Client: The target is a CooT family nickel-binding protein from a Nitrososphaerales archaeon: MCEFKVFSRRGEKEQEVAEDIVYAKASDKYVILRDILGLAIKIPGAVIDEVDVGSEILKLSASPIILKLNKFLKTCDRCKADRVYSDELEALWNEVKASGDEAVRELWKKYGRRKG

The starting nanobody, numbered sequentially rather than by an antibody scheme, is: QVQLVESGGGLVQAGASLRLSCAASGSISPDNILIMGWYRQAPGKQRELVAAIQTGVDEINYADSVKGRFTISRDRAKNMVYLQMNSLKPEDTAVYYCNFKWNEDFFVQESWGQGTQVTVSS

Backbone model:
Amino acid sequence: MCEFKVFSRRGEKEQEVAEDIVYAKASDKYVILRDILGLAIKIPGAVIDEVDVGSEILKLSASPIILKLNKFLKTCDRCKADRVYSDELEALWNEVKASGDEAVRELWKKYGRRKG
Amino acid sequence: QVQLVESGGGLVQAGASLRLSCAASGSISPDNILIMGWYRQAPGKQRELVAAIQTGVDEINYADSVKGRFTISRDRAKNMVYLQMNSLKPEDTAVYYCNFKWNEDFFVQESWGQGTQVTVSS
């Protein structure tokens, strides 16, 4: 029986988050995993990076900015396909910008001191 | 640091009822909880799922052997999960463990209680 172990990576850290997984569904906000007993776990801010059937491993990446960017890009694609402007595009882009701005500010606070 | 403490176990006659409670210490945001569940382990057997609330997808799962007799529920405000066990059978004799899984900073965290003994005499 093909039952996957699932690992989630955030930056340089990786964790096994589920085992015996027989179902995975990616959405714009989460990945839903179900095991052989039917138990489901929803992992927010995750995307599927790799499915390796031979080793029975599923790899996810998770971060807040990935979630926001994927939703923005998916909405862009929908607008192009439907040839209709979506009112939510500016708000979605602003969420991406805010997440990036926060990351820059945190790095500046931590490492931004220098002479000169 | 989340500790789970079970209570409500004991010795009862077949056909009786018991209600198990599990209290979580520490701070878990209810919005981050993924699963709250009960497992049991009889002597010489592997730990098995009894019932679980999958809060992220609003689903409840029961082992086939307890369907119709056991009911899992939660108190969101108190970070508690309960197992109402009706029509108990000798086969239900086991140590019952509660288990929480929650999302913290994009990693899944897990905690188990120390267990509470349930013994059902014939």
């Amino acid at each position: 029986m093909c039952e996957f172990k699932v690992f989630s990576r955030r930056g340089e850290k990786e964790q096994e988050v589920a085992e015996d997984i027989v179902y995975a569904k990616a959405s714009d906000k989460y990945v839903i995993l179900r095991d052989i007993l039917g138990l489901a776990i929803k992992i927010p801010g995750a995307v599927i990076d790799e499915v390796d059937v031979g080793s029975e491993i599923l790899k996810l990446s998770a971060s807040p900015i990935i979630l926001k960017l994927n939703k923005f890009l998916k909405t862009c694609d929908r607008c192009k396909a439907d040839r209709v402007y979506s009112d939510e595009l500016e708000a979605l882009w602003n969420e991406v910008k805010a997440s990036g701005d926060e990351a820059v500010r945190e790095l500046w606070k931590k490492y931004g001191r220098r002479k000169g | 640091q989340v500790q789970l403490v079970e209570s409500g176990g004991g010795l009862v006659q077949a056909g009786a009822s018991l209600r198990l409670s599990c209290a979580a210490s520490g701070s878990i945001s209810p919005d981050n909880i993924l699963i709250m569940g009960w497992y049991r382990q009889a002597p010489g057997k592997q730990r098995e799922l009894v019932a679980a609330i999958q809060t992220g997808v609003d689903e409840i799962n029961y082992a086939d052997s307890v369907k119709g007799r056991f009911t899992i529920s939660r108190d969101r405000a108190k970070n508690m999960v309960y197992l109402q066990m009706n029509s108990l059978k000798p086969e239900d004799t086991a140590v019952y463990y509660c288990n929480f899984k929650w999302n913290e900073d994009f990693f899944v965290q897990e905690s188990w209680g120390q267990g509470t003994q349930v013994t059902v005499s014939s």

How does it sit?

Consultant: All structures and binding effects here are predictions from modelled interfaces, not measurements. The nanobody's CDR2 lies along the target strand around L39 and A40, with CDR1 beside target I41. CDR3 reaches across to target R10, Q15 and P64. Each mutant is compared with the reference, the best design so far.

Client: What does F106H do?

Consultant: The modelled interface deteriorates sharply. In CDR3, F106 rests against target R10, P44, A62, S63 and P64. The mutant has no reliable pose, but histidine's smaller, more polar ring probably suits those prolines poorly.

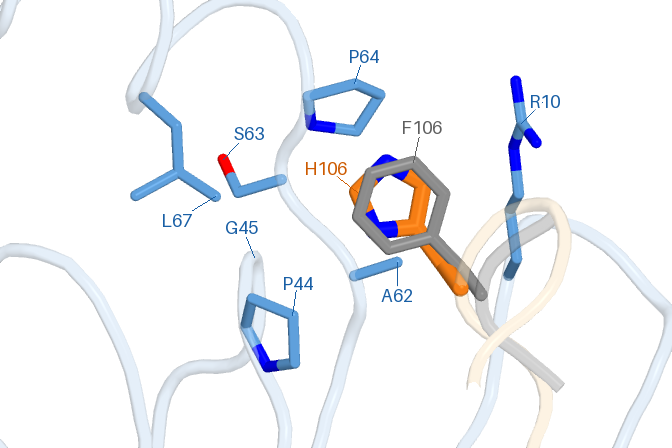
F106H near target R10, P44 and P64, with the old side chain gray, the new one orange and target residues blue. These views use one predicted model apiece and draw its polar contacts as dashes; the text goes by what most predictions agree on, which may be fewer bonds.

Client: And its neighbour, with D105L?

Consultant: That is predicted to be strongly deleterious. D105 forms a salt bridge and a backbone hydrogen bond with target R10. The mutant's placement is uncertain, but leucine cannot supply the charge pairing.

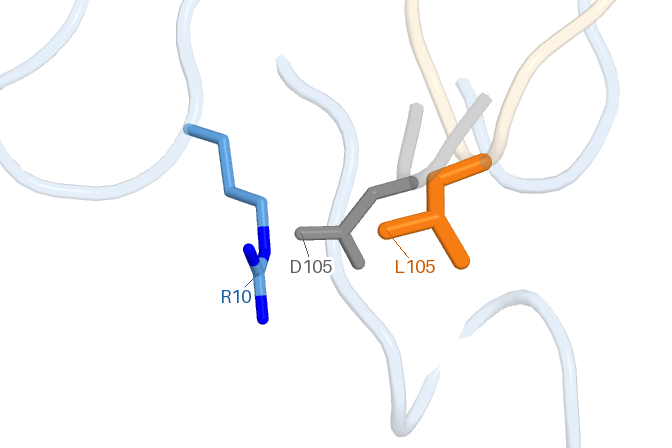
D105L beside target R10.

Client: What about Q54H with D105W?

Consultant: Predicted affinity falls steeply. In CDR2, Q54 touches target L39 and hydrogen-bonds to the backbone of A40. With no dependable pose, neither mutation can be singled out, though tryptophan also removes the charge facing R10.

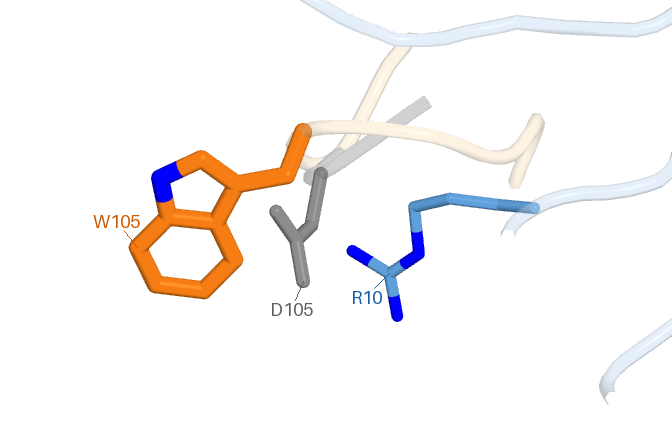
D105W, overlaid on the reference pose, beside target R10.

Client: How does L34V fare in CDR1?

Consultant: It underperforms in silico. L34 leans on target I41. The new contacts are unresolved, but the shorter valine may not reach as well.

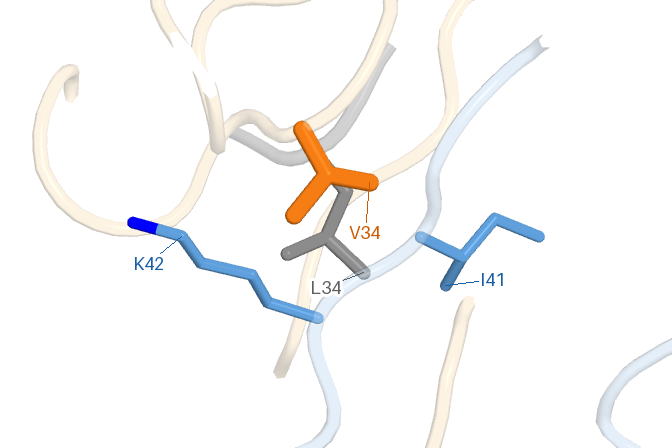
L34V near target I41 and K42.

Client: L34I together with F106L?

Consultant: The modelled interface deteriorates badly, and no clear pose emerges. Isoleucine shifts the branching beside target I41, while leucine removes the ring facing P44 and P64. Either could be responsible.

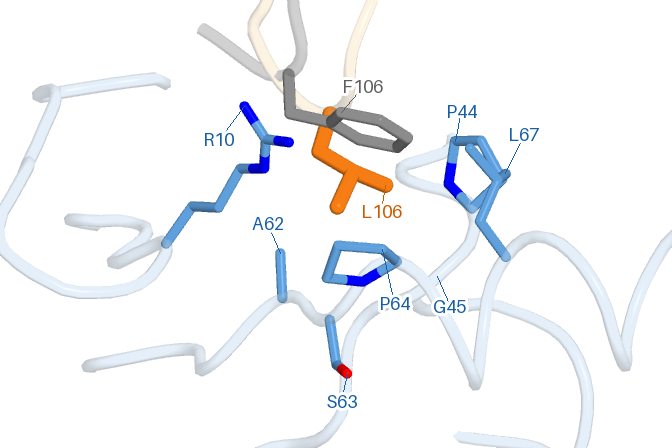
F106L near target R10, P44 and P64.

Client: What if V57E is paired with F106Y?

Consultant: The pair is predicted to be deleterious. V57, in CDR2, touches target A40, so glutamate puts a charge at a nonpolar contact. Tyrosine keeps the ring at 106 but adds a hydroxyl. The pose is uncertain, and their effects cannot be separated.

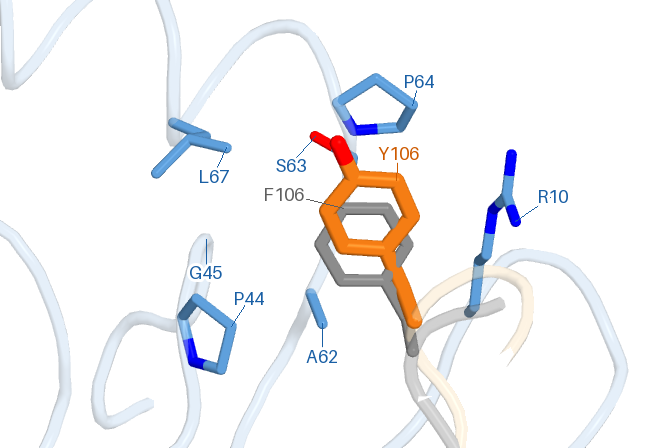
F106Y near target R10, P44 and P64.

Client: And Q54V alone?

Consultant: It underperforms heavily in silico. The model cannot place it securely, but valine's side chain cannot hydrogen-bond to the target's A40 backbone as glutamine does, which is a plausible cause.

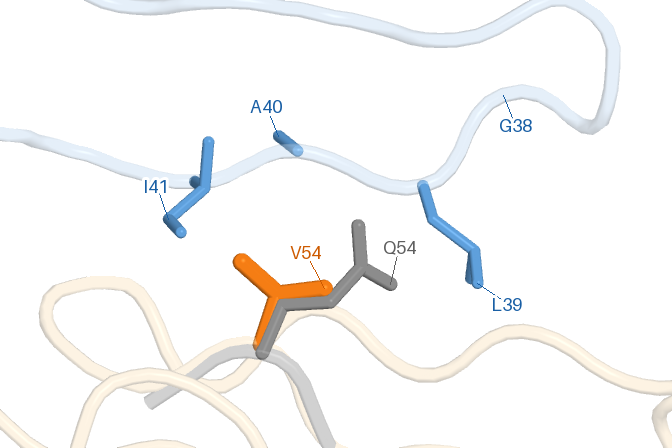
Q54V, overlaid on the reference pose, near target L39 and A40.

Client: What happens with I35P and G56L?

Consultant: Predicted affinity falls a long way, with no trustworthy pose. I35, in CDR1, only grazes target A40, while the backbone of G56, in CDR2, hydrogen-bonds to target K42. Proline could distort the nanobody's strand, or leucine could crowd that bond.

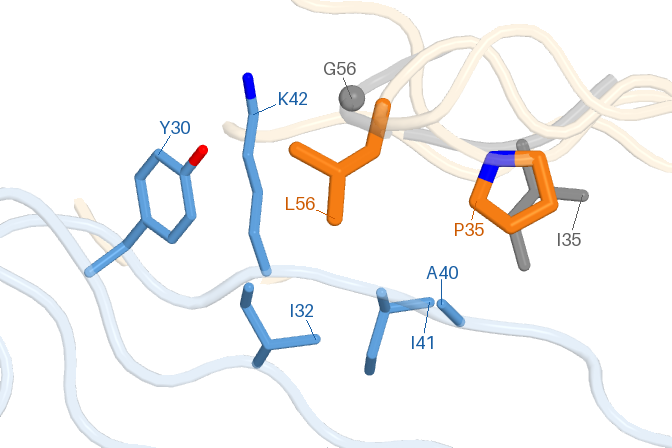
I35P and G56L near target A40, I41 and K42.

Client: V57T with F106N?

Consultant: This combination is predicted to be highly deleterious. Both mutations put polar groups at nonpolar contacts, by target A40 and the two prolines respectively. That may explain it, though the mutant's own contacts remain unknown.

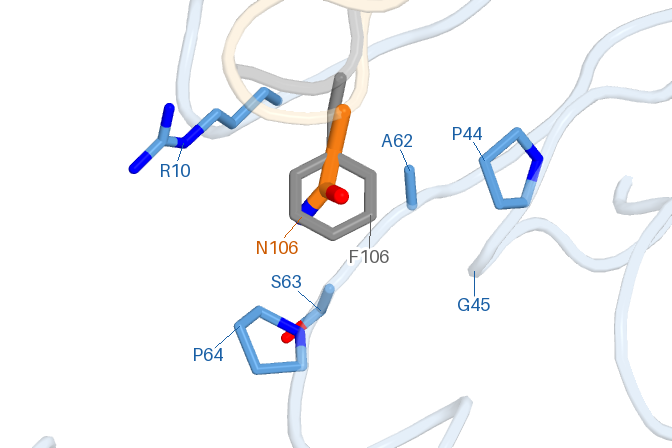
F106N near target R10, P44 and P64.

Client: How about E59I?

Consultant: The modelled interface deteriorates severely. E59, in CDR2, makes a salt bridge with target R34. No pose is convincing, but isoleucine would leave that arginine without its partner.

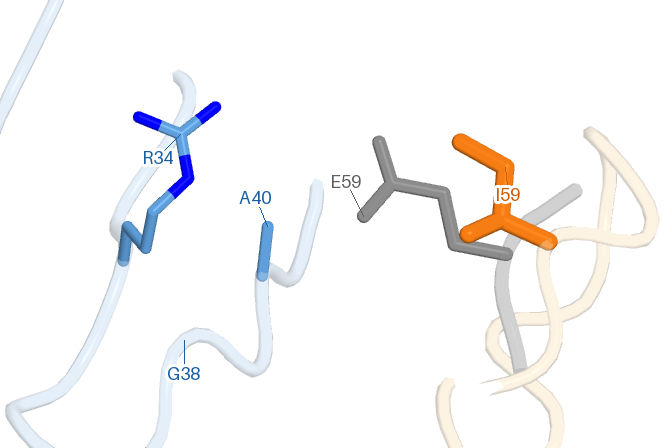
E59I near target R34.

Client: What does L34Q give?

Consultant: Predicted affinity rises, and this mutant becomes the reference. Glutamine keeps the contact with target I41, adds one with K42 and hydrogen-bonds to the K42 backbone. It seems to combine sufficient reach with a polar tip for the exposed strand edge. Elsewhere, the nanobody's Q54 gains a hydrogen bond to the target's G38 backbone, while N61 loses its bond to the L37 backbone and D105 loses its backbone bond to R10.

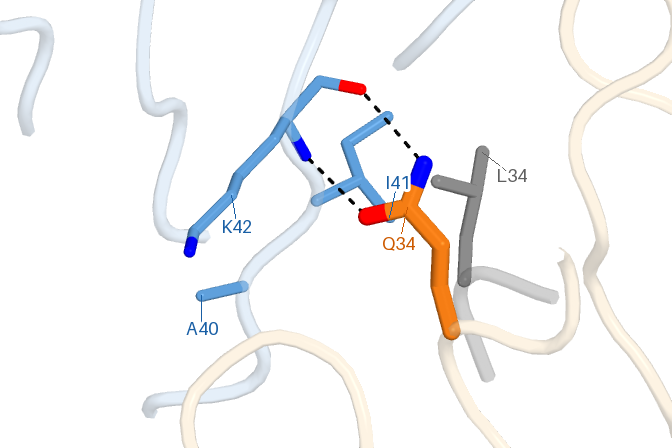
L34Q near target I41 and K42.

Client: From there, P30S with Q34L?

Consultant: That underperforms the reference in silico. Neither proline nor serine at CDR1 position 30 touches the target consistently. Leucine retains target I41 but gives up K42, and the nanobody's N61 bond returns as the bond from Q54 to target G38 goes. Undoing L34Q is the likelier cause, though P30S may contribute.

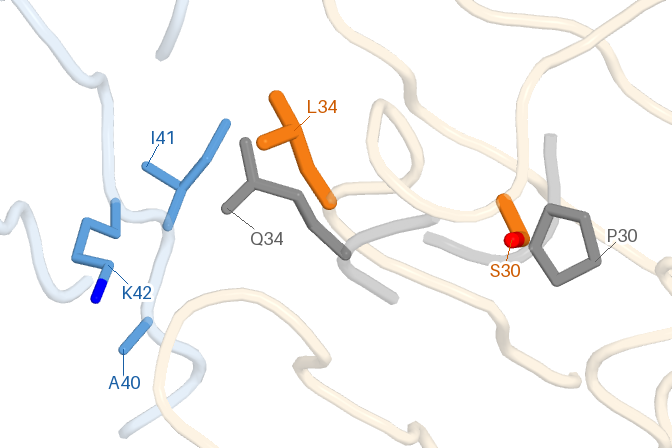
Q34L and P30S, with target I41 and K42.

Client: And Q34Y with N103L?

Consultant: Predicted affinity falls drastically, and the pose is unresolved. Tyrosine replaces the amide that bonds to the target's K42 backbone with a bulky ring. N103, in CDR3, only brushes target K42 and P44 in the reference, and leucine's share of the loss is unknown.

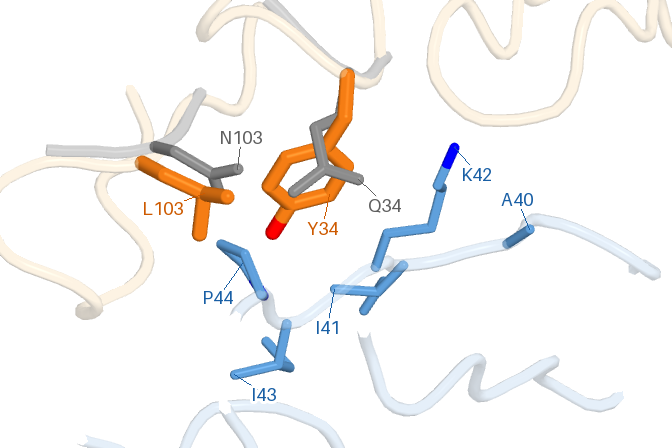
Q34Y and N103L near target I41, K42 and P44.

Client: What about N103F?

Consultant: The modelled interface improves, making this the new reference. Phenylalanine lies against target K42, I43 and P44, so its broad ring apparently covers surface that asparagine hardly reaches. The nanobody's V57 also picks up target I32, and N61 regains its bond to the L37 backbone, while Q54 loses its bond to G38.

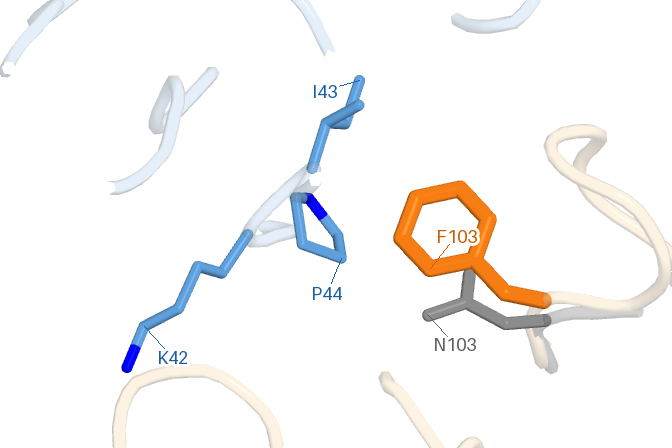
N103F near target K42, I43 and P44.

Client: How does N32D compare?

Consultant: It is predicted to be deleterious. Neither residue at this CDR1 position makes lasting contact with the target, so the contacts do not explain the result.

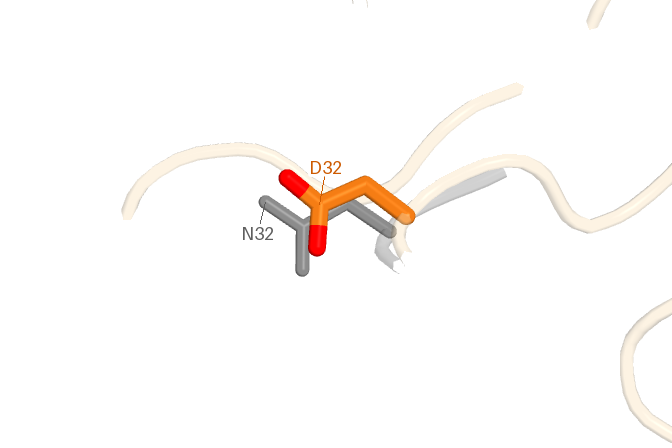
N32D, with no target residue close enough to be drawn.

Client: And I35T?

Consultant: The mutant underperforms by a wide margin in silico. In this reference I35 rests against target I41, whereas threonine merely skims A40. The nanobody's Q34 loses I41 too, suggesting that isoleucine's nonpolar bulk supports both contacts.

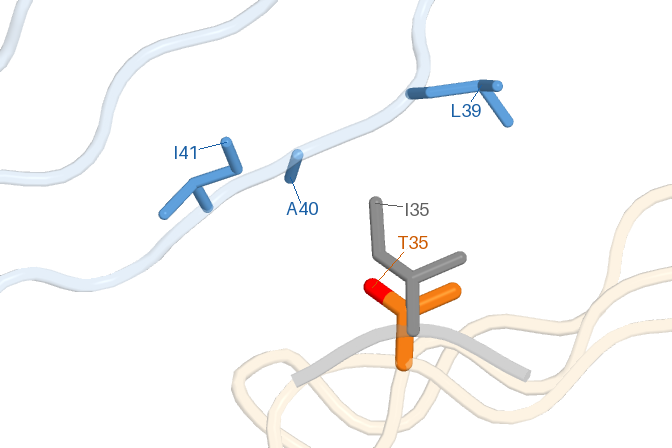
I35T near target L39, A40 and I41.

Client: What comes of Q54S with G56N?

Consultant: Together they are predicted to be beneficial, and both are kept. Serine preserves the hydrogen bond to the target's A40 backbone and trades contact with L39 for A40. N56 retains the backbone bond to target K42 and also lies against that residue. The nanobody's I35 gains target L39 and N61 gains G38, while framework L49 loses L39 and V57 loses I32 and A40. The strand may fit more snugly, but neither mutation can take the credit alone.

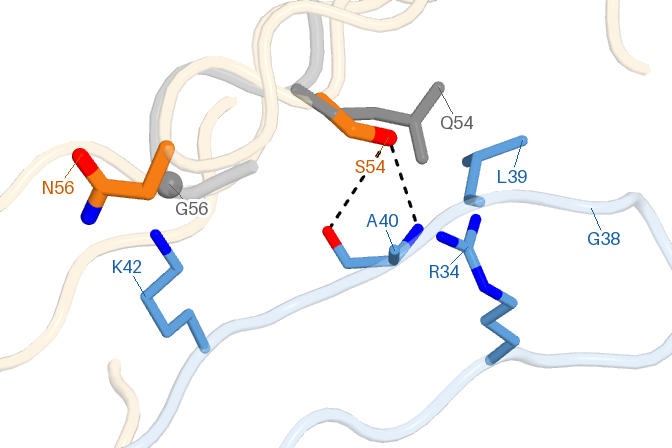
Q54S and G56N near target L39, A40 and K42.

Client: Which design is best overall?

Consultant: The one carrying L34Q, Q54S, G56N and N103F. It far outperforms the start in silico, with a confidently predicted interface.

Its sequence is: QVQLVESGGGLVQAGASLRLSCAASGSISPDNIQIMGWYRQAPGKQRELVAAISTNVDEINYADSVKGRFTISRDRAKNMVYLQMNSLKPEDTAVYYCNFKWFEDFFVQESWGQGTQVTVSS

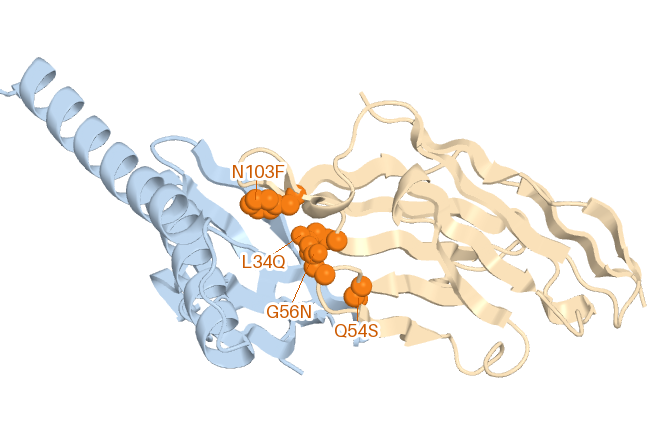
The final complex, with the target pale blue, the nanobody pale orange and the side chains that differ from the start as orange spheres.

Client: So what does this target want from a binder?

Consultant: The predictions favor polar side chains that meet the backbone of its exposed strand: glutamine at nanobody position 34 for target K42, and a hydrogen-bonding residue at 54 for A40, with serine supported only alongside N56. They favor nonpolar cover nearby, with I35 over target L39 and I41, F103 over I43 and P44, and F106 against R10, S63, P64 and L67. Acidic D105 and E59 pair with target R10 and R34. The nanobody's F107 and V108 also meet the strand around target Q15, though neither is varied here.

The predictions argue against removing either acid, replacing F106, or using valine at 34 or 54, threonine at 35 or aspartate at 32.